Designing a minibinder against TraA

The site on TraA, a protein from Pseudomonadota, poses a problem of mixed chemistry. Its helices display methionines and leucines among arginines, glutamines and other polar residues, so a binder has to cover greasy surface while leaving the nearby charges with partners or water.

Target sequence: MEVTNNEIAERRAMFEALNRETSEAAVAFRDYWRKEGERWREADKLVKSVVRGETPVTDEVIENCRLAVMRLHQIRYVLGQLMLPVGSPSPGVLDAVMDVIRRIGNDTTEATKNLKLILGWQAAARIEVEPE

Starting binder, 92 residues: SEALKKLDKVEIALDKAKENKGKINIKLWKLLWAALYKIEMAIIKALPAGGDASSPEIKGLIKEAKKDVAKAEKEDPKDPDVKEVKKLVNAV

All structures and binding outcomes here were computed, and none was measured in an assay. In the starting model, the binder's second helix lay along the target from R66 to L84, while its first helix reached R76, M83, M98 and T112. Each trial added mutations to the parent, meaning the best design up to that point, and was judged against it. Mutations always refer to the binder.

Trial 1. Swapped into the parent, A34V+Y37W severely impaired predicted binding. Binder Y37 had rested against target H73, Q74 and Y77, while A34 only grazed Y77 and Q81. The variant had no reliable bound structure. Both replacements were bulkier and may have crowded the area around the target's Y77.

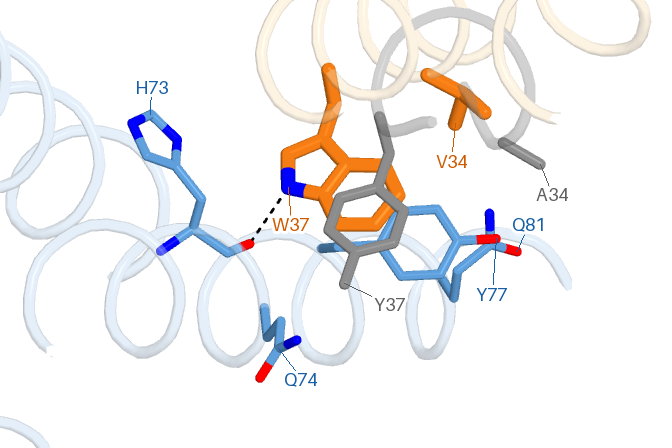
A34V+Y37W beside target H73, Q74, Y77 and Q81, with old side chains in gray, new ones in orange and target residues in blue. Throughout, dashed lines are the polar contacts of just the one model drawn; some don't hold up in repeat predictions, and the text doesn't count them.

Trial 2. K18W+K30F+E40D lowered predicted affinity sharply. In the parent, binder K18 lay on target M98, K30 on L84 and E40 on H73. Two flexible lysines became rigid rings and the acid lost a carbon of reach, but with no dependable model of the complex, the costly change could not be identified.

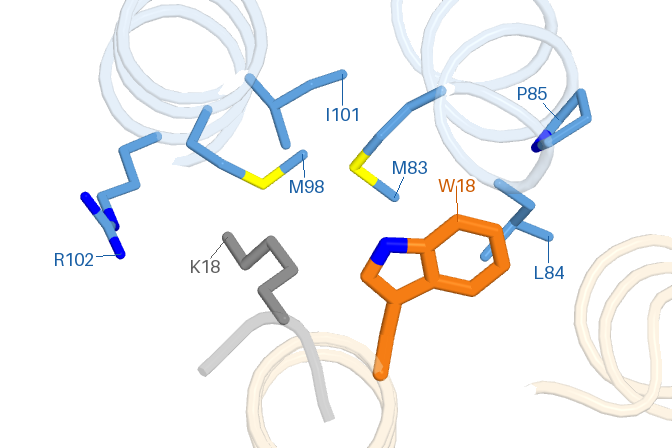
K18W near target M83, L84, M98 and I101.

Trial 3. Once L4I+P48Y was made, the modelled interaction was badly undermined. Binder L4 had touched target T112 and K113, and P48 had met R66. No convincing placement remained. Isoleucine suits helices less well than leucine, and removing proline loosens a loop, so either could have disturbed the fit.

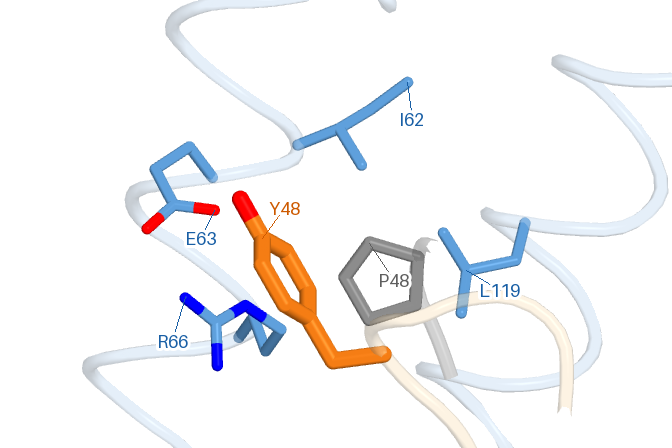
P48Y near target I62, E63, R66 and L119.

Trial 4. For K30Y+Y37F+P48A, predicted affinity was far below the parent's, and the binding arrangement became uncertain. The mutations altered the binder's contacts with target L84, the H73 to Y77 patch and R66, respectively. Y37F removed only a hydroxyl, but its companions prevented any conclusion about that group.

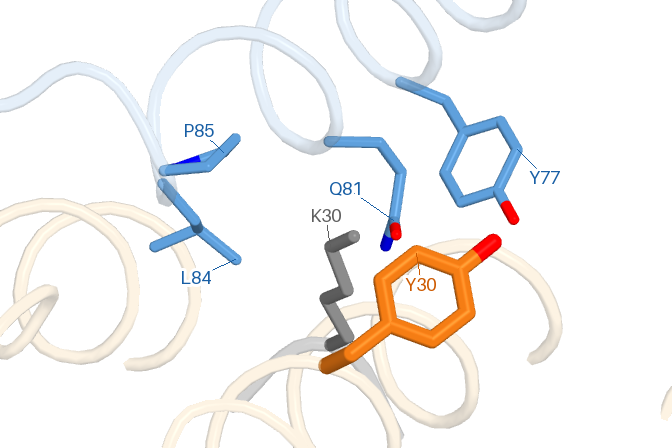
K30Y beside target Y77, Q81, L84 and P85.

Trial 5. Introducing D15E+I26V improved predicted binding, and this variant became the parent. Binder D15 had only brushed target R102, and E15 had no persistent partner. The smaller V26 kept just a trace of the contact I26 had made with target L84. These contacts did not explain the gain, although glutamate's greater preference for helices may have helped. In the new model, binder K30 formed hydrogen bonds with target Q81, while L14, K18 and K21 no longer held steady contacts.

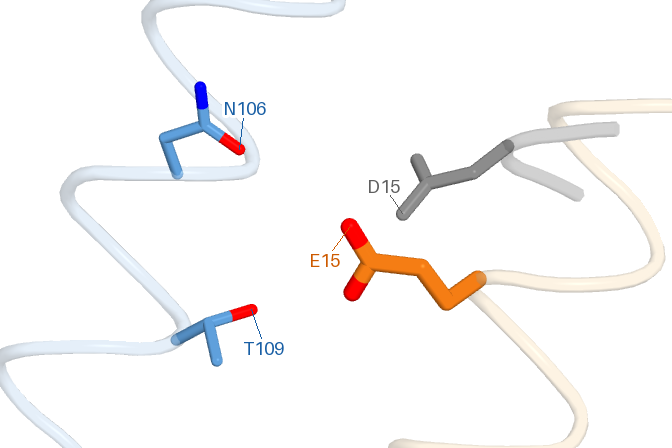
D15E near target N106 and T109.

Trial 6. L14T+K45H reduced predicted affinity. Neither leucine nor threonine at binder position 14 engaged the target consistently, and H45 lay on target M70 as K45 had. The contacts thus offered no explanation. One possibility is that threonine, which branches close to the backbone, weakened the first helix.

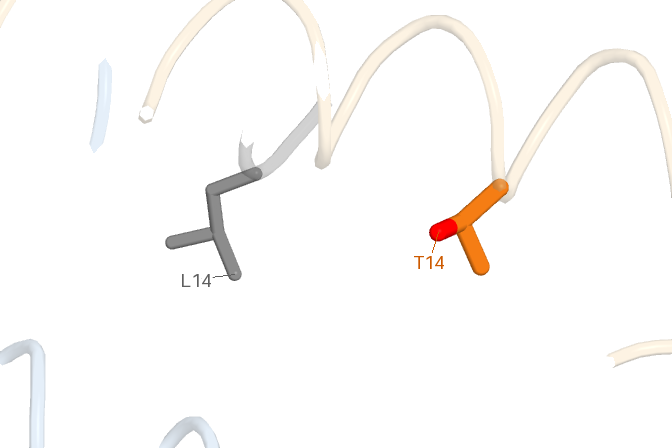
L14T, with no target residue close enough to be drawn.

Trial 7. With K18L+W33T+Y37K in place, the computed interaction was greatly weakened and no trustworthy complex emerged. Binder K18 had been free, but W33 had covered target R76, Y77, G80 and Q81 and hydrogen-bonded to the backbone of Y77. Binder Y37 had covered the adjoining patch. Removing both rings together plausibly stripped away too much packing.

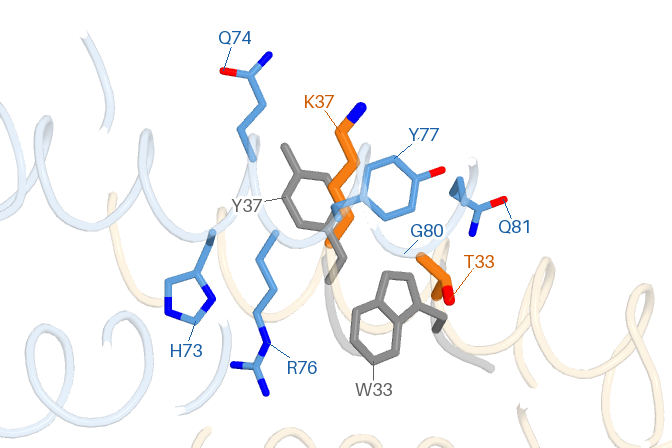
W33T+Y37K facing target H73, Q74, R76, Y77, G80 and Q81.

Trial 8. The E15F+K18R+K45Y variant had much lower predicted affinity, with no settled binding position. Of the original residues, only K45 had a steady partner, target M70. Losing an acid while placing arginine near the target's R102 may have been electrostatically unfavorable, though the new rings could also have been responsible.

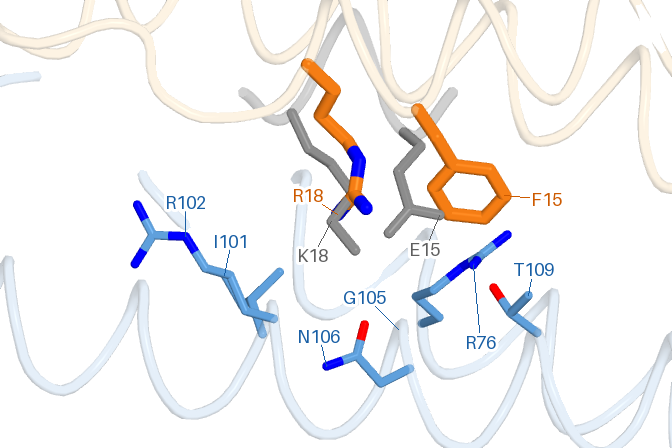
E15F+K18R near target R76, I101, R102, N106 and T109.

Trial 9. Added to the parent, L4E+M41Y+L47W heavily impaired predicted binding. Binder M41 had nestled against target M70 and L47 against L119, while L4 scarcely reached K116. The variant could not be placed reliably. Broad, rigid rings may have fitted poorly where more adaptable aliphatic chains had sat.

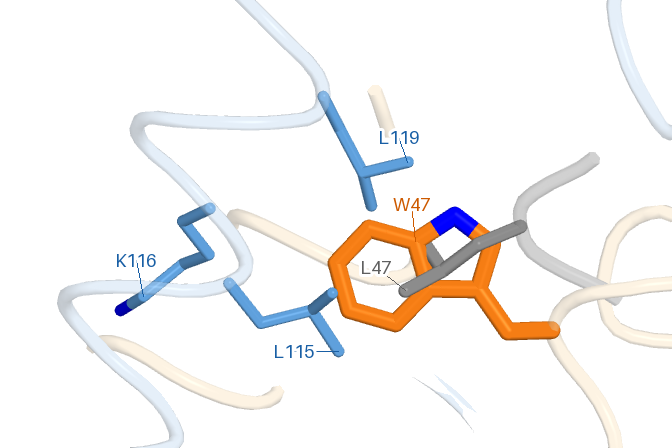
L47W beside target L115, K116 and L119.

Trial 10. E11S+P48E caused a steep fall in predicted affinity and left the complex ill-defined. Binder E11 had formed a salt bridge with target R76, whereas P48 made only glancing contact with R66. Serine is short and uncharged and could not preserve that bridge, a plausible cost alongside the loss of the loop proline.

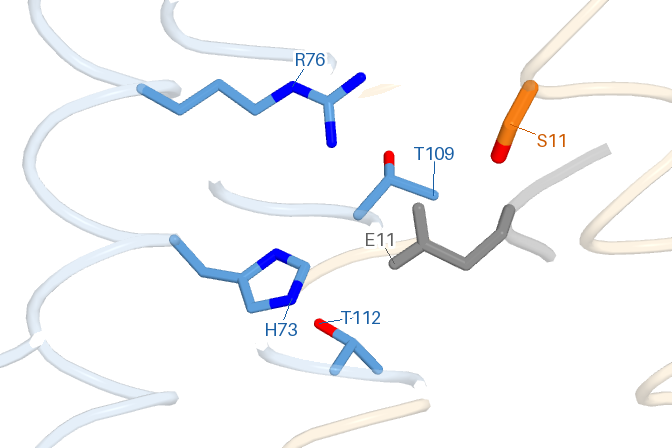
E11S near target H73, R76, T109 and T112.

Trial 11. After K21R+K30A+M41Y, the modelled interaction was far weaker, without a credible bound arrangement. Binder K21 had no regular partner, but K30 had lain along target Q81 and L84 and hydrogen-bonded with Q81. Alanine lacks that reach. M41Y, at the contact with target M70, had also appeared in trial 9 and was another suspect.

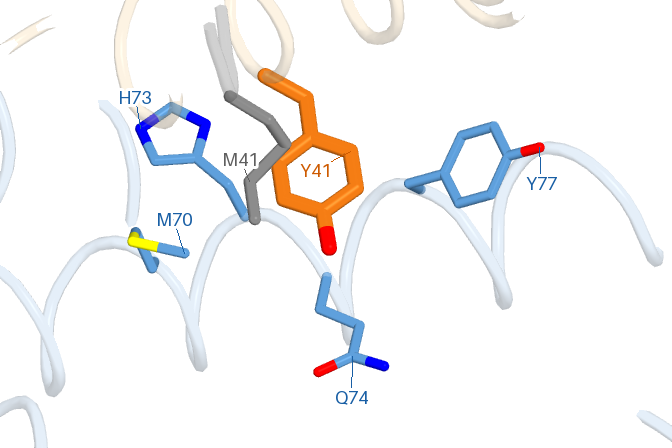
M41Y facing target M70, H73, Q74 and Y77.

Trial 12. Predicted affinity for K21Q+K30S was far lower than the parent's, and the binder found no definite position. Since K21 had not engaged the target, K30S was the likelier cause. Lysine offers a hydrocarbon stem for target L84 and a polar tip for the surroundings of Q81, a span that serine cannot match.

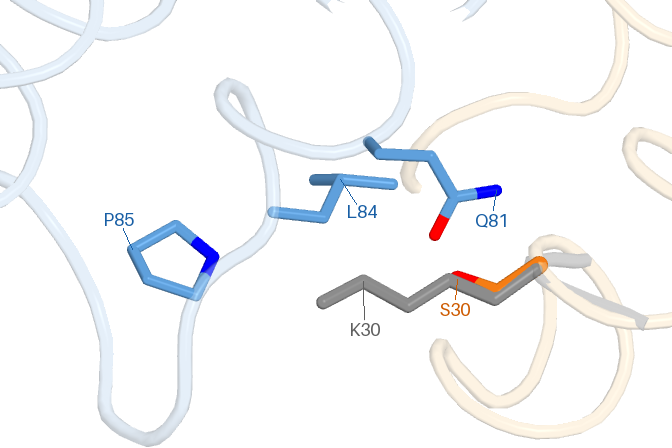
K30S beside target Q81, L84 and P85.

Trial 13. Swapping in K30Y+Y37L greatly impaired predicted binding, leaving no dependable structure. The binder lost both its lysine at target Q81 and L84 and its ring at H73, Q74 and Y77. Large and small replacements for K30 had now appeared in poor variants, suggesting a need for length with flexibility, although none was tested alone.

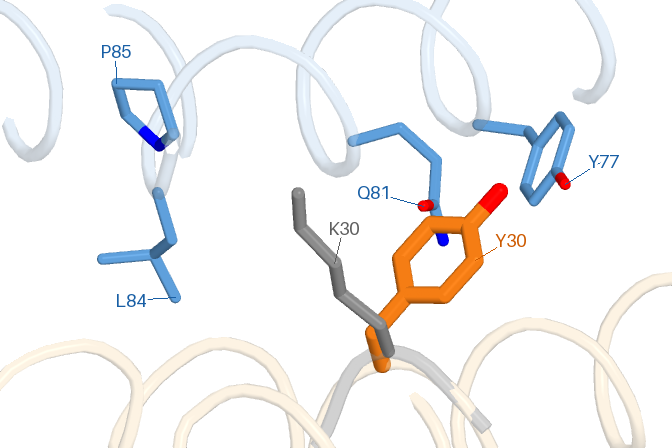
K30Y near target Y77, Q81, L84 and P85.

Trial 14. I24L+A34E lowered predicted affinity by a wide margin and made the binding mode uncertain. Binder I24 had no lasting target contact, while A34 sat against target Y77. As with valine in trial 1, a larger residue at position 34 may have lacked room. An effect of I24L on the binder's loop could not be excluded.

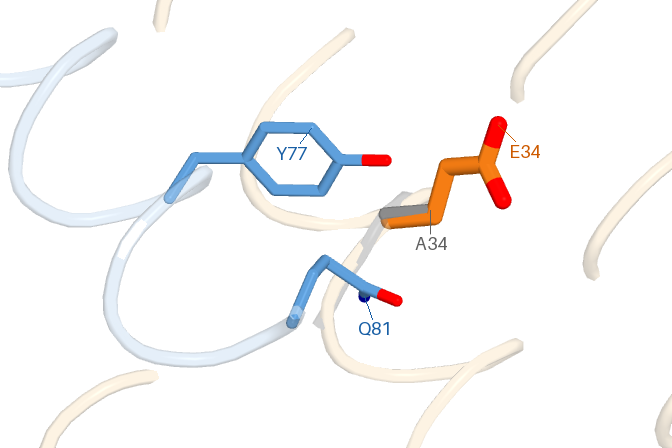
A34E facing target Y77 and Q81.

Trial 15. Once K18Y+W29F+W33K was made, the predicted interaction was greatly strengthened, and this variant became the parent. Where binder K18 had lacked a steady partner, Y18 packed among target M83, L84, L94 and M98 and hydrogen-bonded to the backbone of M83 and G87. Tyrosine suits such a spot because its ring covers hydrophobic surface while its hydroxyl can satisfy backbone groups. Binder F29 kept the contact W29 had made with target L84 and added M83.

K33 gave up tryptophan's packing and hydrogen bond and put a positive charge near target R76, normally a liability. The binder also shifted, gaining a backbone hydrogen bond from its S1 to target K116 and packing from D8 on T109 and E11 on R76. Y18 offered the most visible explanation, but the gain belonged to the three mutations together.

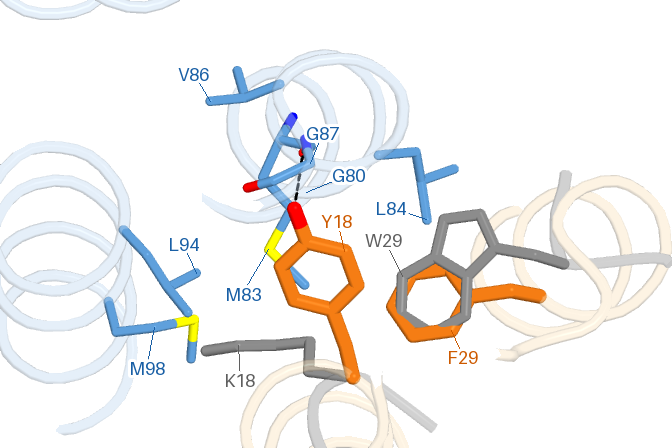
K18Y+W29F among target M83, L84, V86, G87, L94 and M98.

Trial 16. The Y18L+K33I+I44V variant had far lower predicted affinity. Binder L18 lost tyrosine's hydrogen bonds and only skimmed target M98 and I101. I33 removed the like-charge pairing but hardly reached target M83 and L84, while V44 still met M70 and H73 without the backbone hydrogen bond to R66. The binder moved, and its D8 traded target R76 and T109 for a salt bridge with K116, which lost its bond to binder S1. New contacts from binder L7 to target T112 and from K21 to M98 evidently did not compensate.

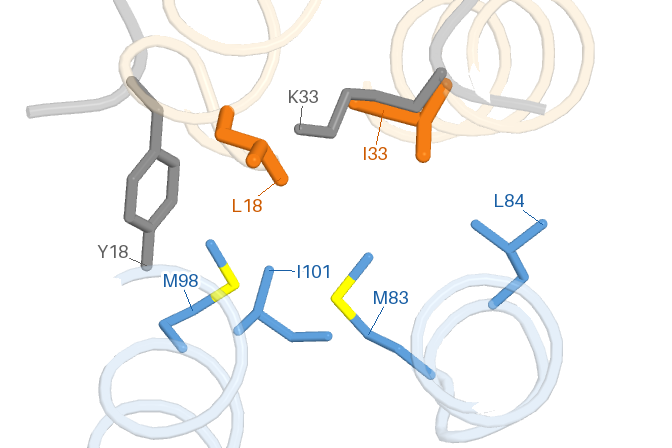
Y18L+K33I near target M83, L84, M98 and I101.

Trial 17. Placed in the parent, I44D+K45F severely impaired predicted binding, and no reliable complex was obtained. Binder I44 had packed against target M70 and H73, with K45 also on M70. Pressing aspartate against methionine would cost the charge its water, a likely penalty, although the added phenylalanine may have contributed.

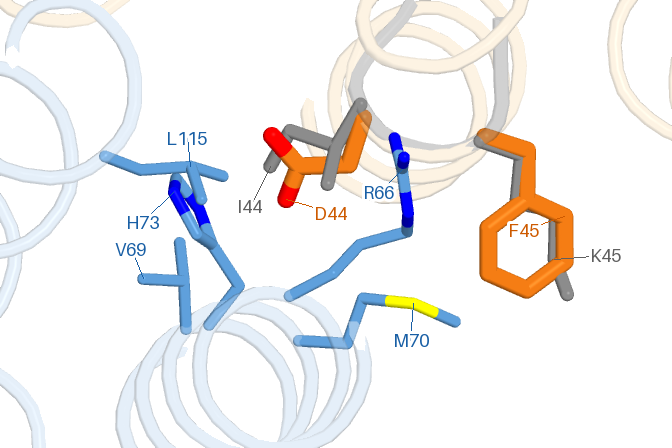
I44D+K45F near target R66, V69, M70, H73 and L115.

Trial 18. D8K+L47E sharply lowered predicted affinity and left the binder's placement unresolved. Binder D8 had made a salt bridge with target R76 and a hydrogen bond with T109. Binder L47 had rested on target L119, with a backbone hydrogen bond to R66. Reversing the first residue's charge probably introduced repulsion, while charging the second would have spoiled a hydrophobic contact.

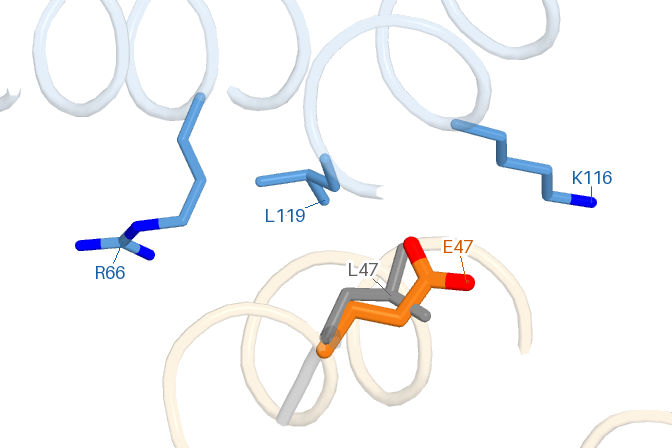
L47E beside target R66, K116 and L119.

The best design overall came from trial 15 and carried D15E+K18Y+I26V+W29F+W33K. Its interface was modelled with confidence, and its predicted binding was far better than that of the starting design.

Final sequence: SEALKKLDKVEIALEKAYENKGKINVKLFKLLKAALYKIEMAIIKALPAGGDASSPEIKGLIKEAKKDVAKAEKEDPKDPDVKEVKKLVNAV

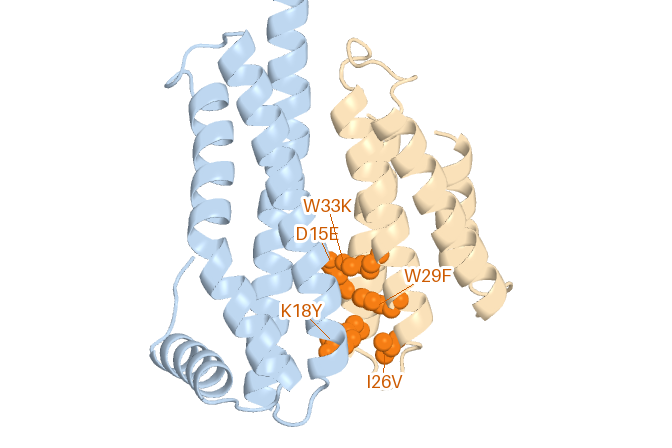
The final complex, with the target in pale blue, the binder in pale orange and side chains that differ from the start as orange spheres.

For this target, the predictions favor a tyrosine at binder position 18, packed into the target's M83, L84, L94 and M98 patch and bonded to its backbone, with F29 alongside. They favor acids facing the target's arginines: in the final model, binder D8 and E15 paired with R76, and E19 with R102. Along the second helix, they favor a long, flexible K30 at target Q81 and L84, a small A34 at Y77, an aromatic Y37 over H73, Q74 and Y77, and E40 hydrogen-bonded to H73. Aliphatic M41 and I44 on target M70, and L47 on L119, complete the interface.

The predictions disfavor charges at binder positions 44 and 47, extra bulk at 34 and 41, replacement of K30 or Y37, and removal of the acids facing target R76. Binder K33 was tolerated near that arginine but was never shown to help in itself. Because every trial combined mutations, these preferences for single positions remain inferences.